Side-chain recognition between a minibinder and a pyocin immunity protein

The target was a pyocin immunity protein from Pseudomonas, or possibly one domain of it: MNAETIERWVENLGRRYGELVAEGIIPDQPLVKPFQDSNWPTLHPGAGLELVFREDSKRLERVMIILIPTADQPVYIGQLPAPFTLNMNQSAVRQVLGAPETSKRSGKLPGGLGMRGGSDTYYLDQQVNPNVKVTLAYLEDRVVNNISFALIVTGHD

The starting design was a minibinder of 77 residues: GMSPDSKEIVDDLFKFLKMLQKKAEKGELTKNEAEVLAELEFFFSVSNRKMAEGDDKFTTDNEYMELFLFLMRIRNR

The predicted pose of the binder on its target:
């Protein structure tokens, strides 16, 4: 699993599971629901990689990359899409991408997720990746814990 | 106010809570599911209190999804 594969998934946000499998963009693996009525079936193509779909349309909604094991889970250790690198912190992110579109302050997350250093959200170049945002979520020491690419508009009211 | 994306993720967390509560009533919870249920009950008690206090920026859609994936992983441990 490499940066080009992740970039390809991000370019195809909003497309249906069946089309993505047929074109070889995602692996031919069944979507997994945590329970029967879940709205968010998922695909786990590799360690630290989560593809989240909408149940009603089967469209790819989110690509999430987990970099640091906060729950004793496997994490992604491969190459990240430019401009991101492993072990970036908030200062490095902001130096490369500038001021975030939105930002959340440090705080304790619910559940067993613990204390975190907030997050920064950026809109991608809308001529290249229309309706896509990226969120960098930080640990308390401001190292990037996860990176999430998601659609800005869900298509539901 | 909660974004539409956040609302849809929180709705799913609520469905997960209700499914586990039903299993608990039948005596069918696994040890992992009991842990997930406790976390969901705590999450909703905290979330409701923060909304009553007017703290509407306490959790982002990314954080709700992170919680969702975390709980799936605990259940499947």
């Amino acid at each position: 699993m490499n940066a080009e594969t992740i970039e390809r998934w991000v370019e195809n946000l909003g497309r249906r599971y069946g089309e993505l499998v047929a074109e070889g963009i995602i692996p031919d693996q069944p979507l997994v629901k945590p329970f029967q009525d879940s709205n968010w079936p998922t695909l786990h193509p590799g360690a630290g990689l989560e593809l989240v779909f909408r149940e009603d349309s089967k469209r790819l909604e989110r690509v999430m990359i987990i970099l640091i094991p906060t729950a004793d889970q496997p994490v992604y250790i491969g190459q990240l899409p430019a401009p991101f690198t492993l072990n970036m912190n908030q200062s490095a992110v902001r130096q490369v991408l500038g001021a975030p579109e939105t930002s959340k302050r440090s705080g304790k997350l619910p559940g067993g997720l613990g204390m975190r250093g907030g997050s920064d959200t950026y809109y991608l170049d809308q001529q290249v990746n229309p309706n896509v945002k990226v969120t960098l979520a930080y640990l308390e020491d401001r190292v990037v814990n996860n990176i999430s690419f998601a659609l800005i508009v869900t298509g539901h009211d | 106010g909660m974004s539409p994306d956040s609302k849809e993720i929180v709705d799913d967390l609520f469905k997960f809570l209700k499914m586990l509560q039903k299993k608990a009533e039948k005596g069918e919870l696994t040890k992992n599911e009991a842990e997930v249920l406790a976390e969901l009950e705590f999450f909703f008690s905290v979330s409701n209190r923060k909304m009553a206090e007017g703290d509407d920026k306490f959790t982002t859609d990314n954080e709700y999804m992170e919680l969702f994936l975390f709980l799936m992983r605990i259940r499947n441990r």

The site comprised a group of strands and their neighbouring loops. Binder helix 1 lay against the target loop bearing Phe35 and Trp40, while helix 2 met the glycine-rich target loop from Leu109 to Leu113. Helix 3 reached both loops and crossed the strands, where the target presented Val52, Met64 and the basic residues Arg62, Lys104 and Lys133.

All structures and effects on binding described here came from computation rather than experiment. Each step mutated the best design so far, called the reference, and was compared with it.

1. The first step combined p.Glu8Ile and p.Glu63Arg. Binder Glu8 had contacted target Trp40 and paired with Arg54; binder Glu63 had touched target Leu109 and paired with Lys104. Predicted binding was essentially unchanged, and the starting design remained the reference. Both salt bridges disappeared, but the isoleucine rested against target Asn39 and Trp40, and the arginine, although near target Arg116, hydrogen-bonded to the target backbone at Gly118 and Tyr138. Gains and losses may have cancelled.

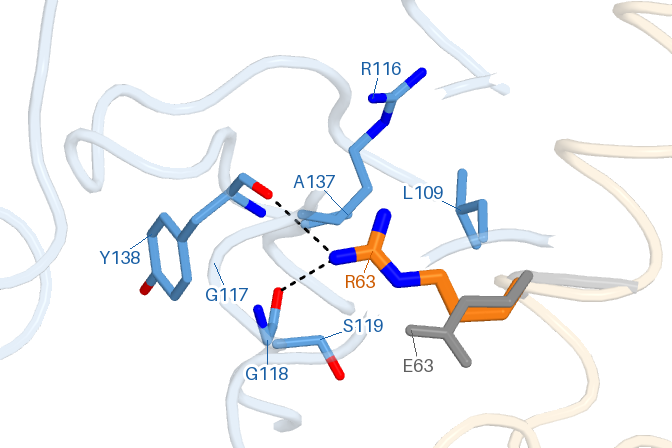
The p.Glu63Arg mutation near target Arg116, Gly118 and Tyr138, with the old side chain gray, the new one orange and target residues blue. In every panel, a dashed line is a polar contact in that particular model; the text goes by what most predictions agree on, which may be fewer bonds.

2. In helix 2, p.Phe42Asp replaced a ring that had no lasting contact with the target. No appreciable effect on binding was predicted, and the mutation was not kept. The aspartate only grazed target Gly111, probably too lightly to matter.

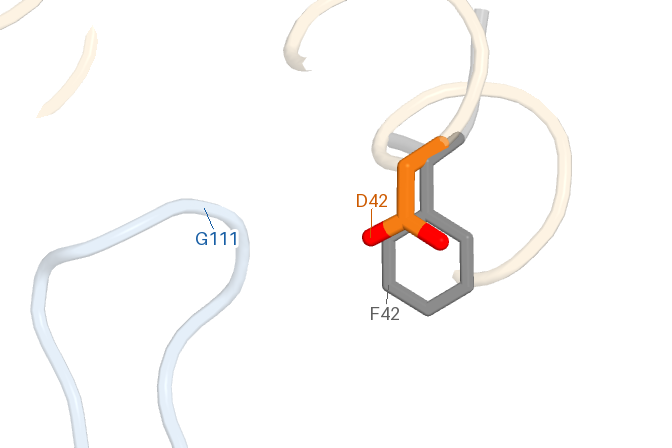
The p.Phe42Asp mutation beside target Gly111.

3. Tyrosines entered through p.Glu8Tyr and p.Met72Tyr, replacing the partner of target Arg54 and a methionine lying against target Pro34. Computed binding stayed level, so the reference stood. Binder Tyr8 lay against target Asn39, Trp40 and Arg54, perhaps compensating for the lost salt bridge, while binder Tyr72 preserved the proline contact.

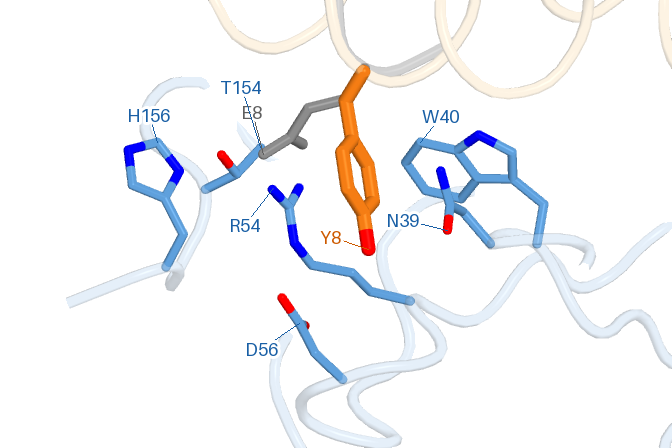
The p.Glu8Tyr mutation with target Asn39, Trp40 and Arg54.

4. This step paired p.Asp12Trp with p.Arg73Ser. Binder Asp12 had nestled against target Phe35 and Trp40, hydrogen-bonding to Ser38 and the Asn39 backbone; binder Arg73 had engaged target Gln73 and the Asp72 backbone. The pair was predicted to impair binding severely and was discarded. The tryptophan exchanged the original hydrogen bonds for a bond to the target Asp37 backbone, neighbouring binder Lys15 lost its hold on the loop, and the serine made no stable contact. Bulk may have disrupted a close polar fit, although neither mutation was tested alone.

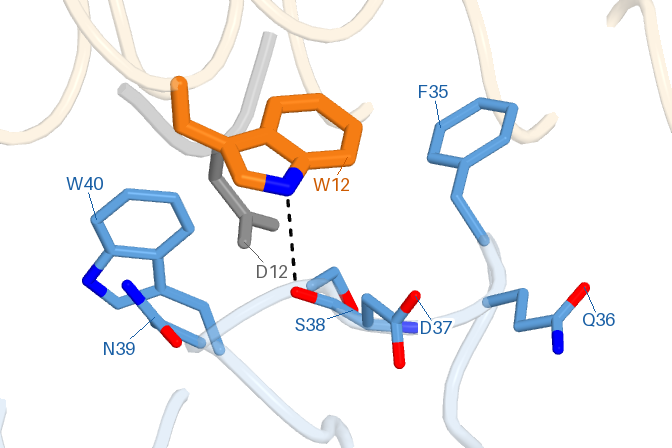
The p.Asp12Trp mutation at the target loop from Phe35 to Trp40.

5. Next, p.Asp12Val and p.Glu63Val replaced the carboxylates that had engaged target Ser38 and Asn39, and target Lys104, respectively. Binding was predicted to be greatly impaired, and neither was retained. Both valines found packing partners, binder Val12 against target Phe35, Asn39 and Trp40, and binder Val63 against target Leu109 and Pro110. However, the carboxylates' polar interactions vanished, as did the hydrogen bonds of binder Lys15. Since losing binder Glu63 had been tolerated in step 1, position 12 was the likelier cause.

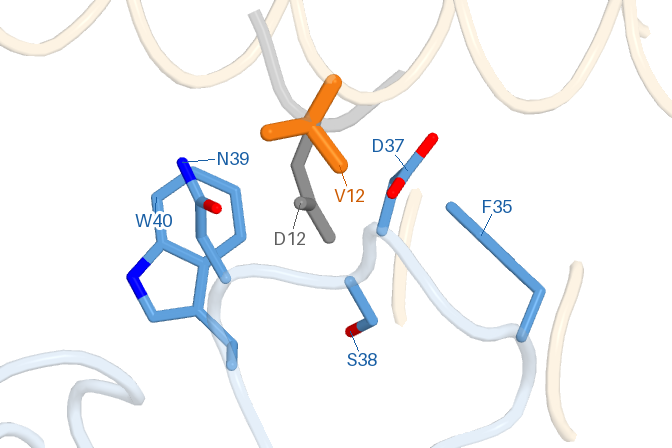
The p.Asp12Val mutation among target Phe35, Ser38, Asn39 and Trp40.

6. The mutations p.Asp12Glu and p.Met65Gln lengthened the acid bonded to target Ser38 and replaced a methionine seated against target Trp40, Val52 and Arg62. Together they were predicted to impair binding strongly, leaving the reference in place. The glutamate kept the loop hydrogen bonds, but the glutamine found no steady partner, the binder shifted, and binder Asp61 parted from target Arg62. Loss of a hydrophobic anchor was a plausible explanation, though the longer acid could also have displaced the binder.

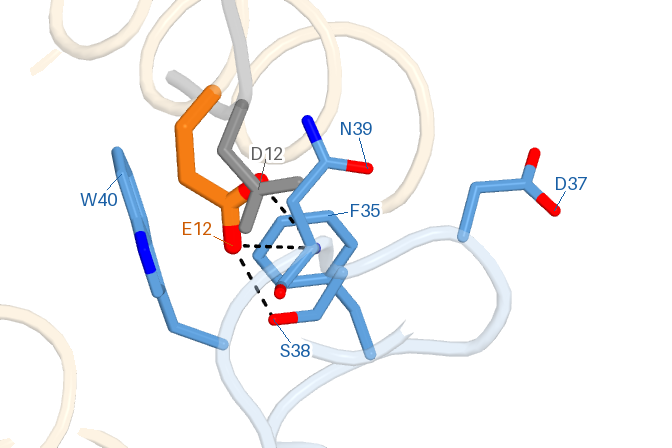
The p.Asp12Glu mutation beside target Ser38, Asn39 and Trp40.

7. With p.Asp61Glu, an acid bridging target Arg62 and Lys133 grew longer. Predicted binding hardly moved, and the aspartate stayed. The glutamate paired only with the lysine, while binder Leu69 gained contact with target Val52 and Met64, possibly offsetting the loss.

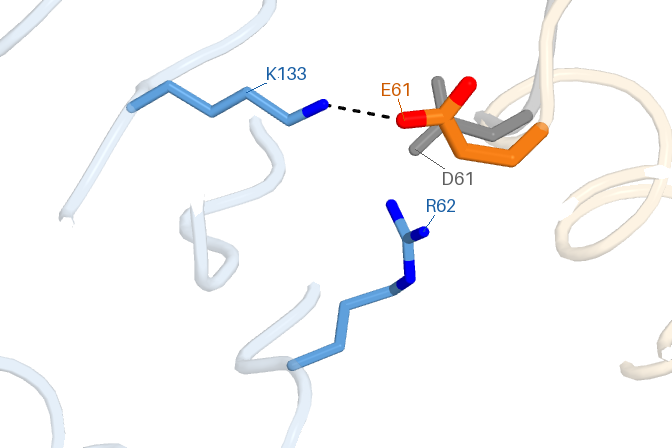
The p.Asp61Glu mutation with target Arg62 and Lys133.

8. In helix 1, p.Phe16Leu removed a ring that had rested on target Phe35. The change was computed to be neutral for binding and was not adopted. Leucine met the same partner, suggesting that this contact did not require an aromatic side chain.

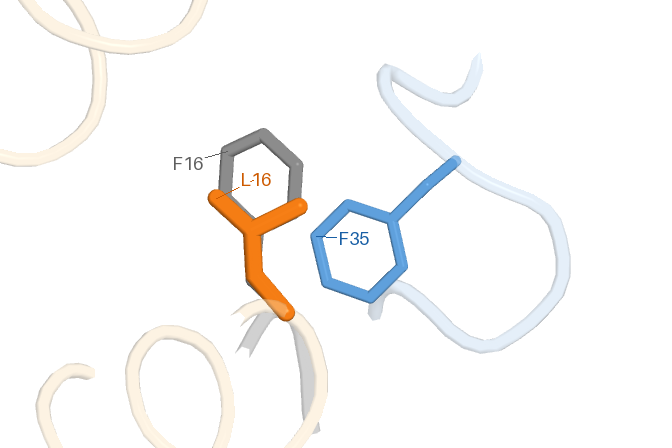
The p.Phe16Leu mutation next to target Phe35.

9. The mutation p.Glu39His altered a helix 2 residue that had leaned on target Gly111. It was predicted to improve binding, and this variant became the reference. Histidine hydrogen-bonded to that glycine's backbone; binder Phe42 also settled against target Gly111 and Gly112, and binder Met72 reached target Thr42. Glycine leaves its backbone accessible, and histidine, unlike a charged glutamate, can donate a hydrogen bond, which may explain the better fit.

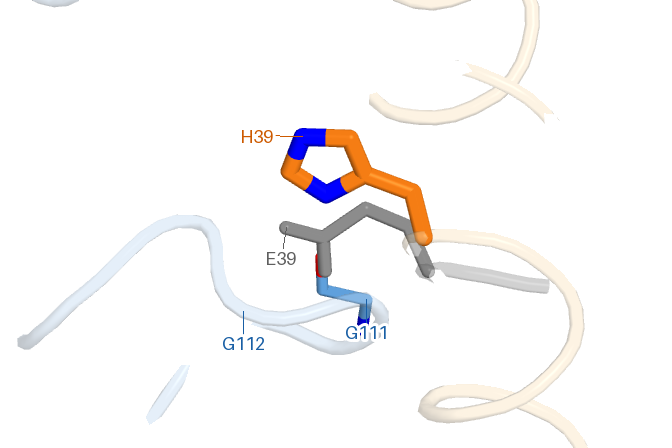
The p.Glu39His mutation beside target Gly111 and Gly112.

10. Here p.Phe42Asp returned, accompanied by p.Phe68Leu. Binder Phe42 now touched target Gly111 and Gly112, and binder Phe68 lay against target Pro34 and Trp40. Predicted binding improved, and both mutations were carried forward. The aspartate hydrogen-bonded to the target Gly111 backbone, against which binder His39 now also packed, while the leucine kept its predecessor's partners. The acid, neutral in step 2, may have become useful beside the histidine, or leucine may have fitted better; the step did not separate these possibilities.

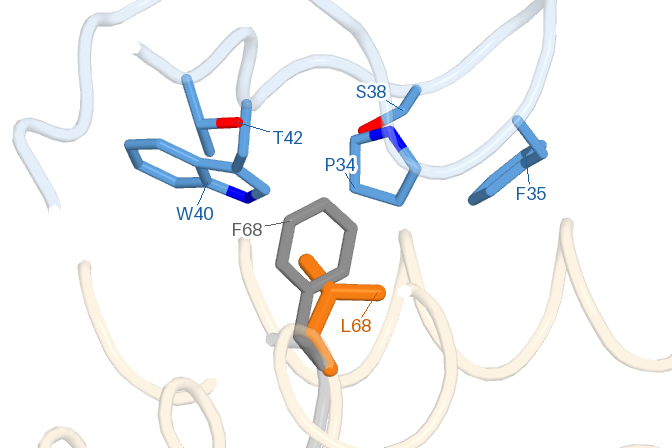
The p.Phe68Leu mutation with target Pro34 and Trp40.

11. The pair p.Lys15Val and p.Arg73Ala shortened two basic side chains. The lysine had contacted target Phe35 and the Asp37 backbone, the arginine target Gln73 and the Asp72 backbone. Binding was predicted to remain much the same, and the reference was unchanged. Valine still touched target Phe35, whereas alanine merely brushed target Ala71. The lost hydrogen bonds thus appeared dispensable, pointing to position 12 as the main source of the impairment in step 4.

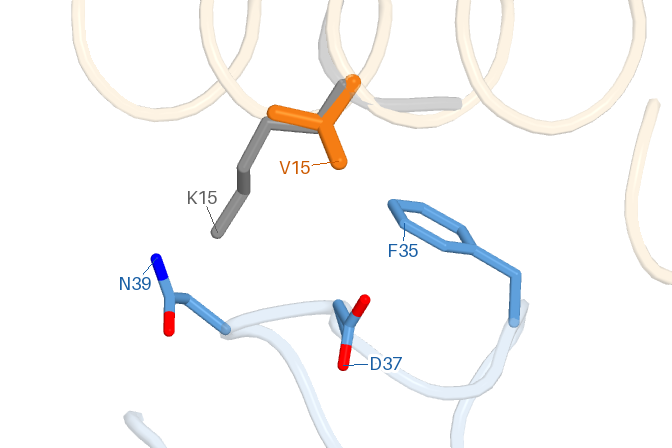
The p.Lys15Val mutation near target Phe35, Asp37 and Asn39.

12. This step joined p.Asp5Thr to p.Thr59Met. In the current reference, binder Asp5 paired with target Lys133 and touched Val153, while binder Thr59, in the loop before helix 3, scarcely reached target Lys104 and Pro110. The combination was predicted to improve binding and became the reference. Methionine packed against target Pro110, whereas the new threonine only skimmed target Trp40, Glu61, Arg62 and Thr154. Added nonpolar contact with the proline was a reasonable explanation, but neither mutation was isolated.

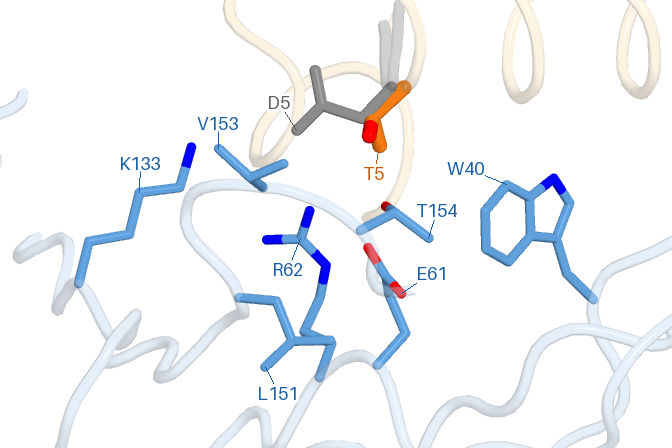
The p.Asp5Thr mutation near target Trp40, Glu61, Arg62, Lys133 and Thr154.

13. The mutation p.Glu63Asp shortened the acid lying against target Lys104 and Leu109. It left predicted binding about the same and was set aside. Aspartate retained both the salt bridge and the leucine contact, so the extra length seemed unnecessary.

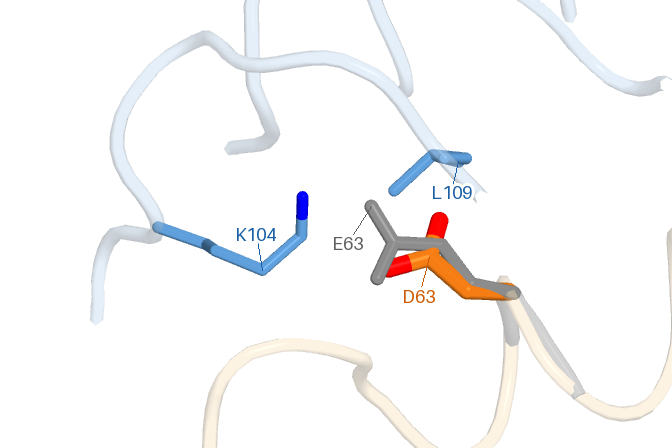
The p.Glu63Asp mutation with target Lys104 and Leu109.

14. On the current reference, p.Asp61Glu again extended the partner of target Arg62 and Lys133. No real change in binding was predicted, and it was not kept. This time both salt bridges survived; with step 7, this suggested that either acid suited the position.

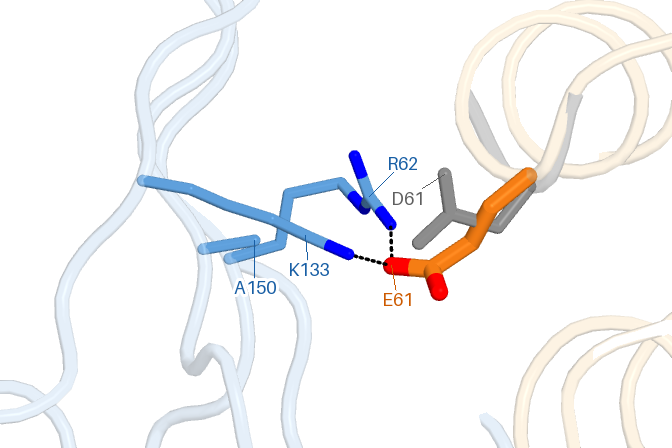
The p.Asp61Glu mutation near target Arg62, Lys133 and Ala150.

15. Adjacent mutations, p.Asp61Arg and p.Asn62Asp, rearranged the charges opening helix 3. The original aspartate had paired with target Arg62 and Lys133, and the asparagine had hydrogen-bonded to target Arg62, Asn146 and Ser148. Computed binding held steady, and the reference stood. Binder Asp62 took over the salt bridges and bonded to target Thr135, while binder Arg61 paired with target Glu61 despite the nearby target Arg54 and Arg62. The basic patch apparently accepted an acid from either position.

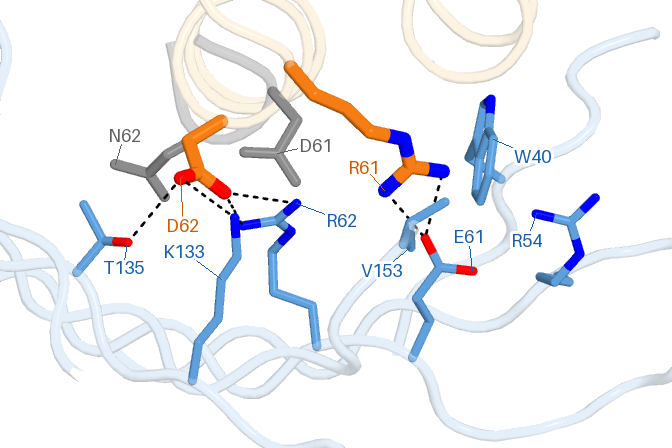
The p.Asp61Arg and p.Asn62Asp mutations with target Arg54, Glu61, Arg62, Lys133 and Thr135.

16. With p.Met72Arg, a charged side chain replaced one that now lay along target Val32, Lys33 and Pro34. The predicted effect on binding was negligible, so methionine remained. Arginine kept the proline contact, hydrogen-bonded to target Thr42 and paired with target Glu50. These gains may only have repaid the lost packing and the cost of desolvating charges.

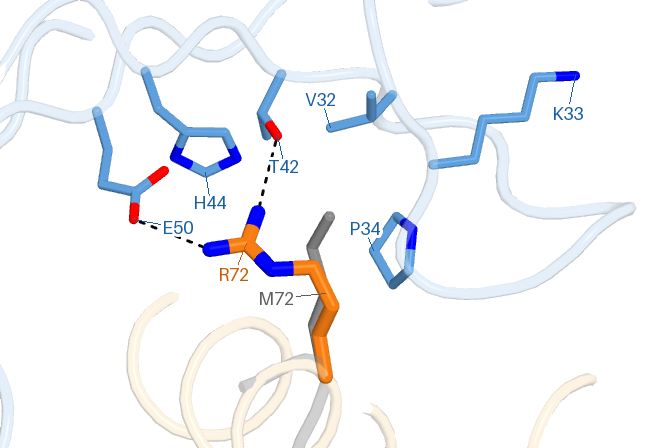
The p.Met72Arg mutation among target Pro34, Thr42 and Glu50.

17. The mutations p.Glu63Asp and p.Met72Lys changed the partner of target Lys104 and the residue covering target Val32 to Pro34. They were predicted neither to improve nor to impair binding appreciably, and were not adopted. The aspartate kept its salt bridge, and the new lysine touched target Pro34 and bonded to Thr42, apparently another even exchange of packing for polar contact.

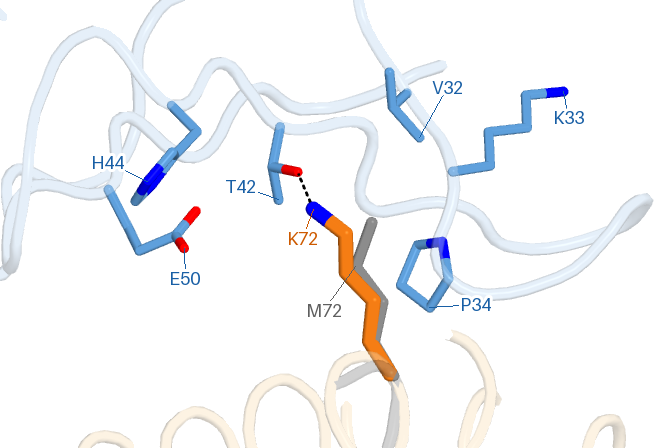
The p.Met72Lys mutation near target Val32, Pro34 and Thr42.

18. Larger side chains came with p.Val46Tyr and p.Met72Tyr, where valine had touched target Pro110 and methionine target Val32 to Pro34. Predicted binding was comparable to that of the reference, which was retained. Binder Tyr46 met the same proline, and binder Tyr72 met target Val32 and Pro34. Neither ring found a new partner, which probably limited any benefit.

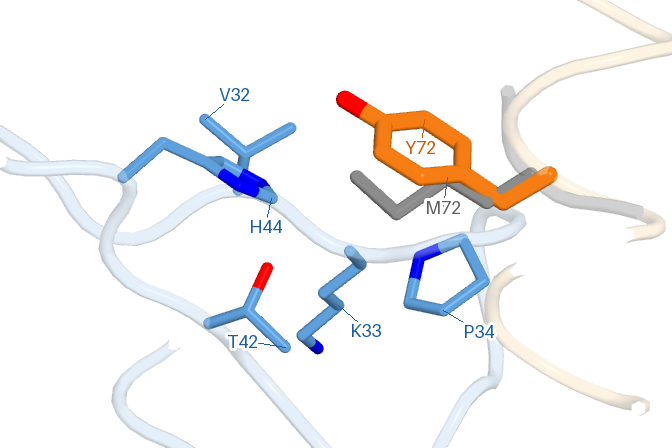
The p.Met72Tyr mutation beside target Val32, Lys33 and Pro34.

The best design was the reference from step 12, carrying p.Asp5Thr, p.Glu39His, p.Phe42Asp, p.Thr59Met and p.Phe68Leu. Together these were predicted to improve binding greatly over the start, and the interface was modelled with confidence. Its sequence was: GMSPTSKEIVDDLFKFLKMLQKKAEKGELTKNEAEVLAHLEDFFSVSNRKMAEGDDKFMTDNEYMELLLFLMRIRNR

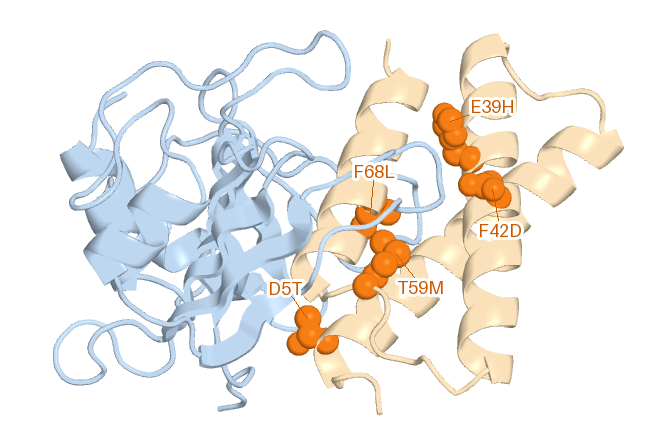
The final complex, with the target pale blue, the binder pale orange and side chains differing from the start as orange spheres.

At the target loop bearing Phe35 and Trp40, the predictions favored a precise polar contact surrounded by nonpolar packing. Binder Asp12 bonded to target Ser38 and the Asn39 backbone, while binder Ile9, Phe16, Met19, Met65 and Leu68 covered the aromatic rings; leucine also served at position 16. At the glycine-rich loop, the favored designs offered hydrogen bonds to the target Gly111 backbone from binder His39 and Asp42, and surrounded target Pro110 with nonpolar groups, including binder Met59.

Over the strands, the predictions supported an acid at binder position 61 or 62 facing target Arg62 and Lys133. Binder Glu66 paired with target Arg116 but was never varied. Binder positions 8, 15, 46, 63, 72 and 73 accepted other side chains without predicted gain, even when new contacts formed. The changes to avoid appeared to be a bulky or nonpolar residue at position 12 and a polar replacement for binder Met65, with the caution that each was tested only alongside another mutation.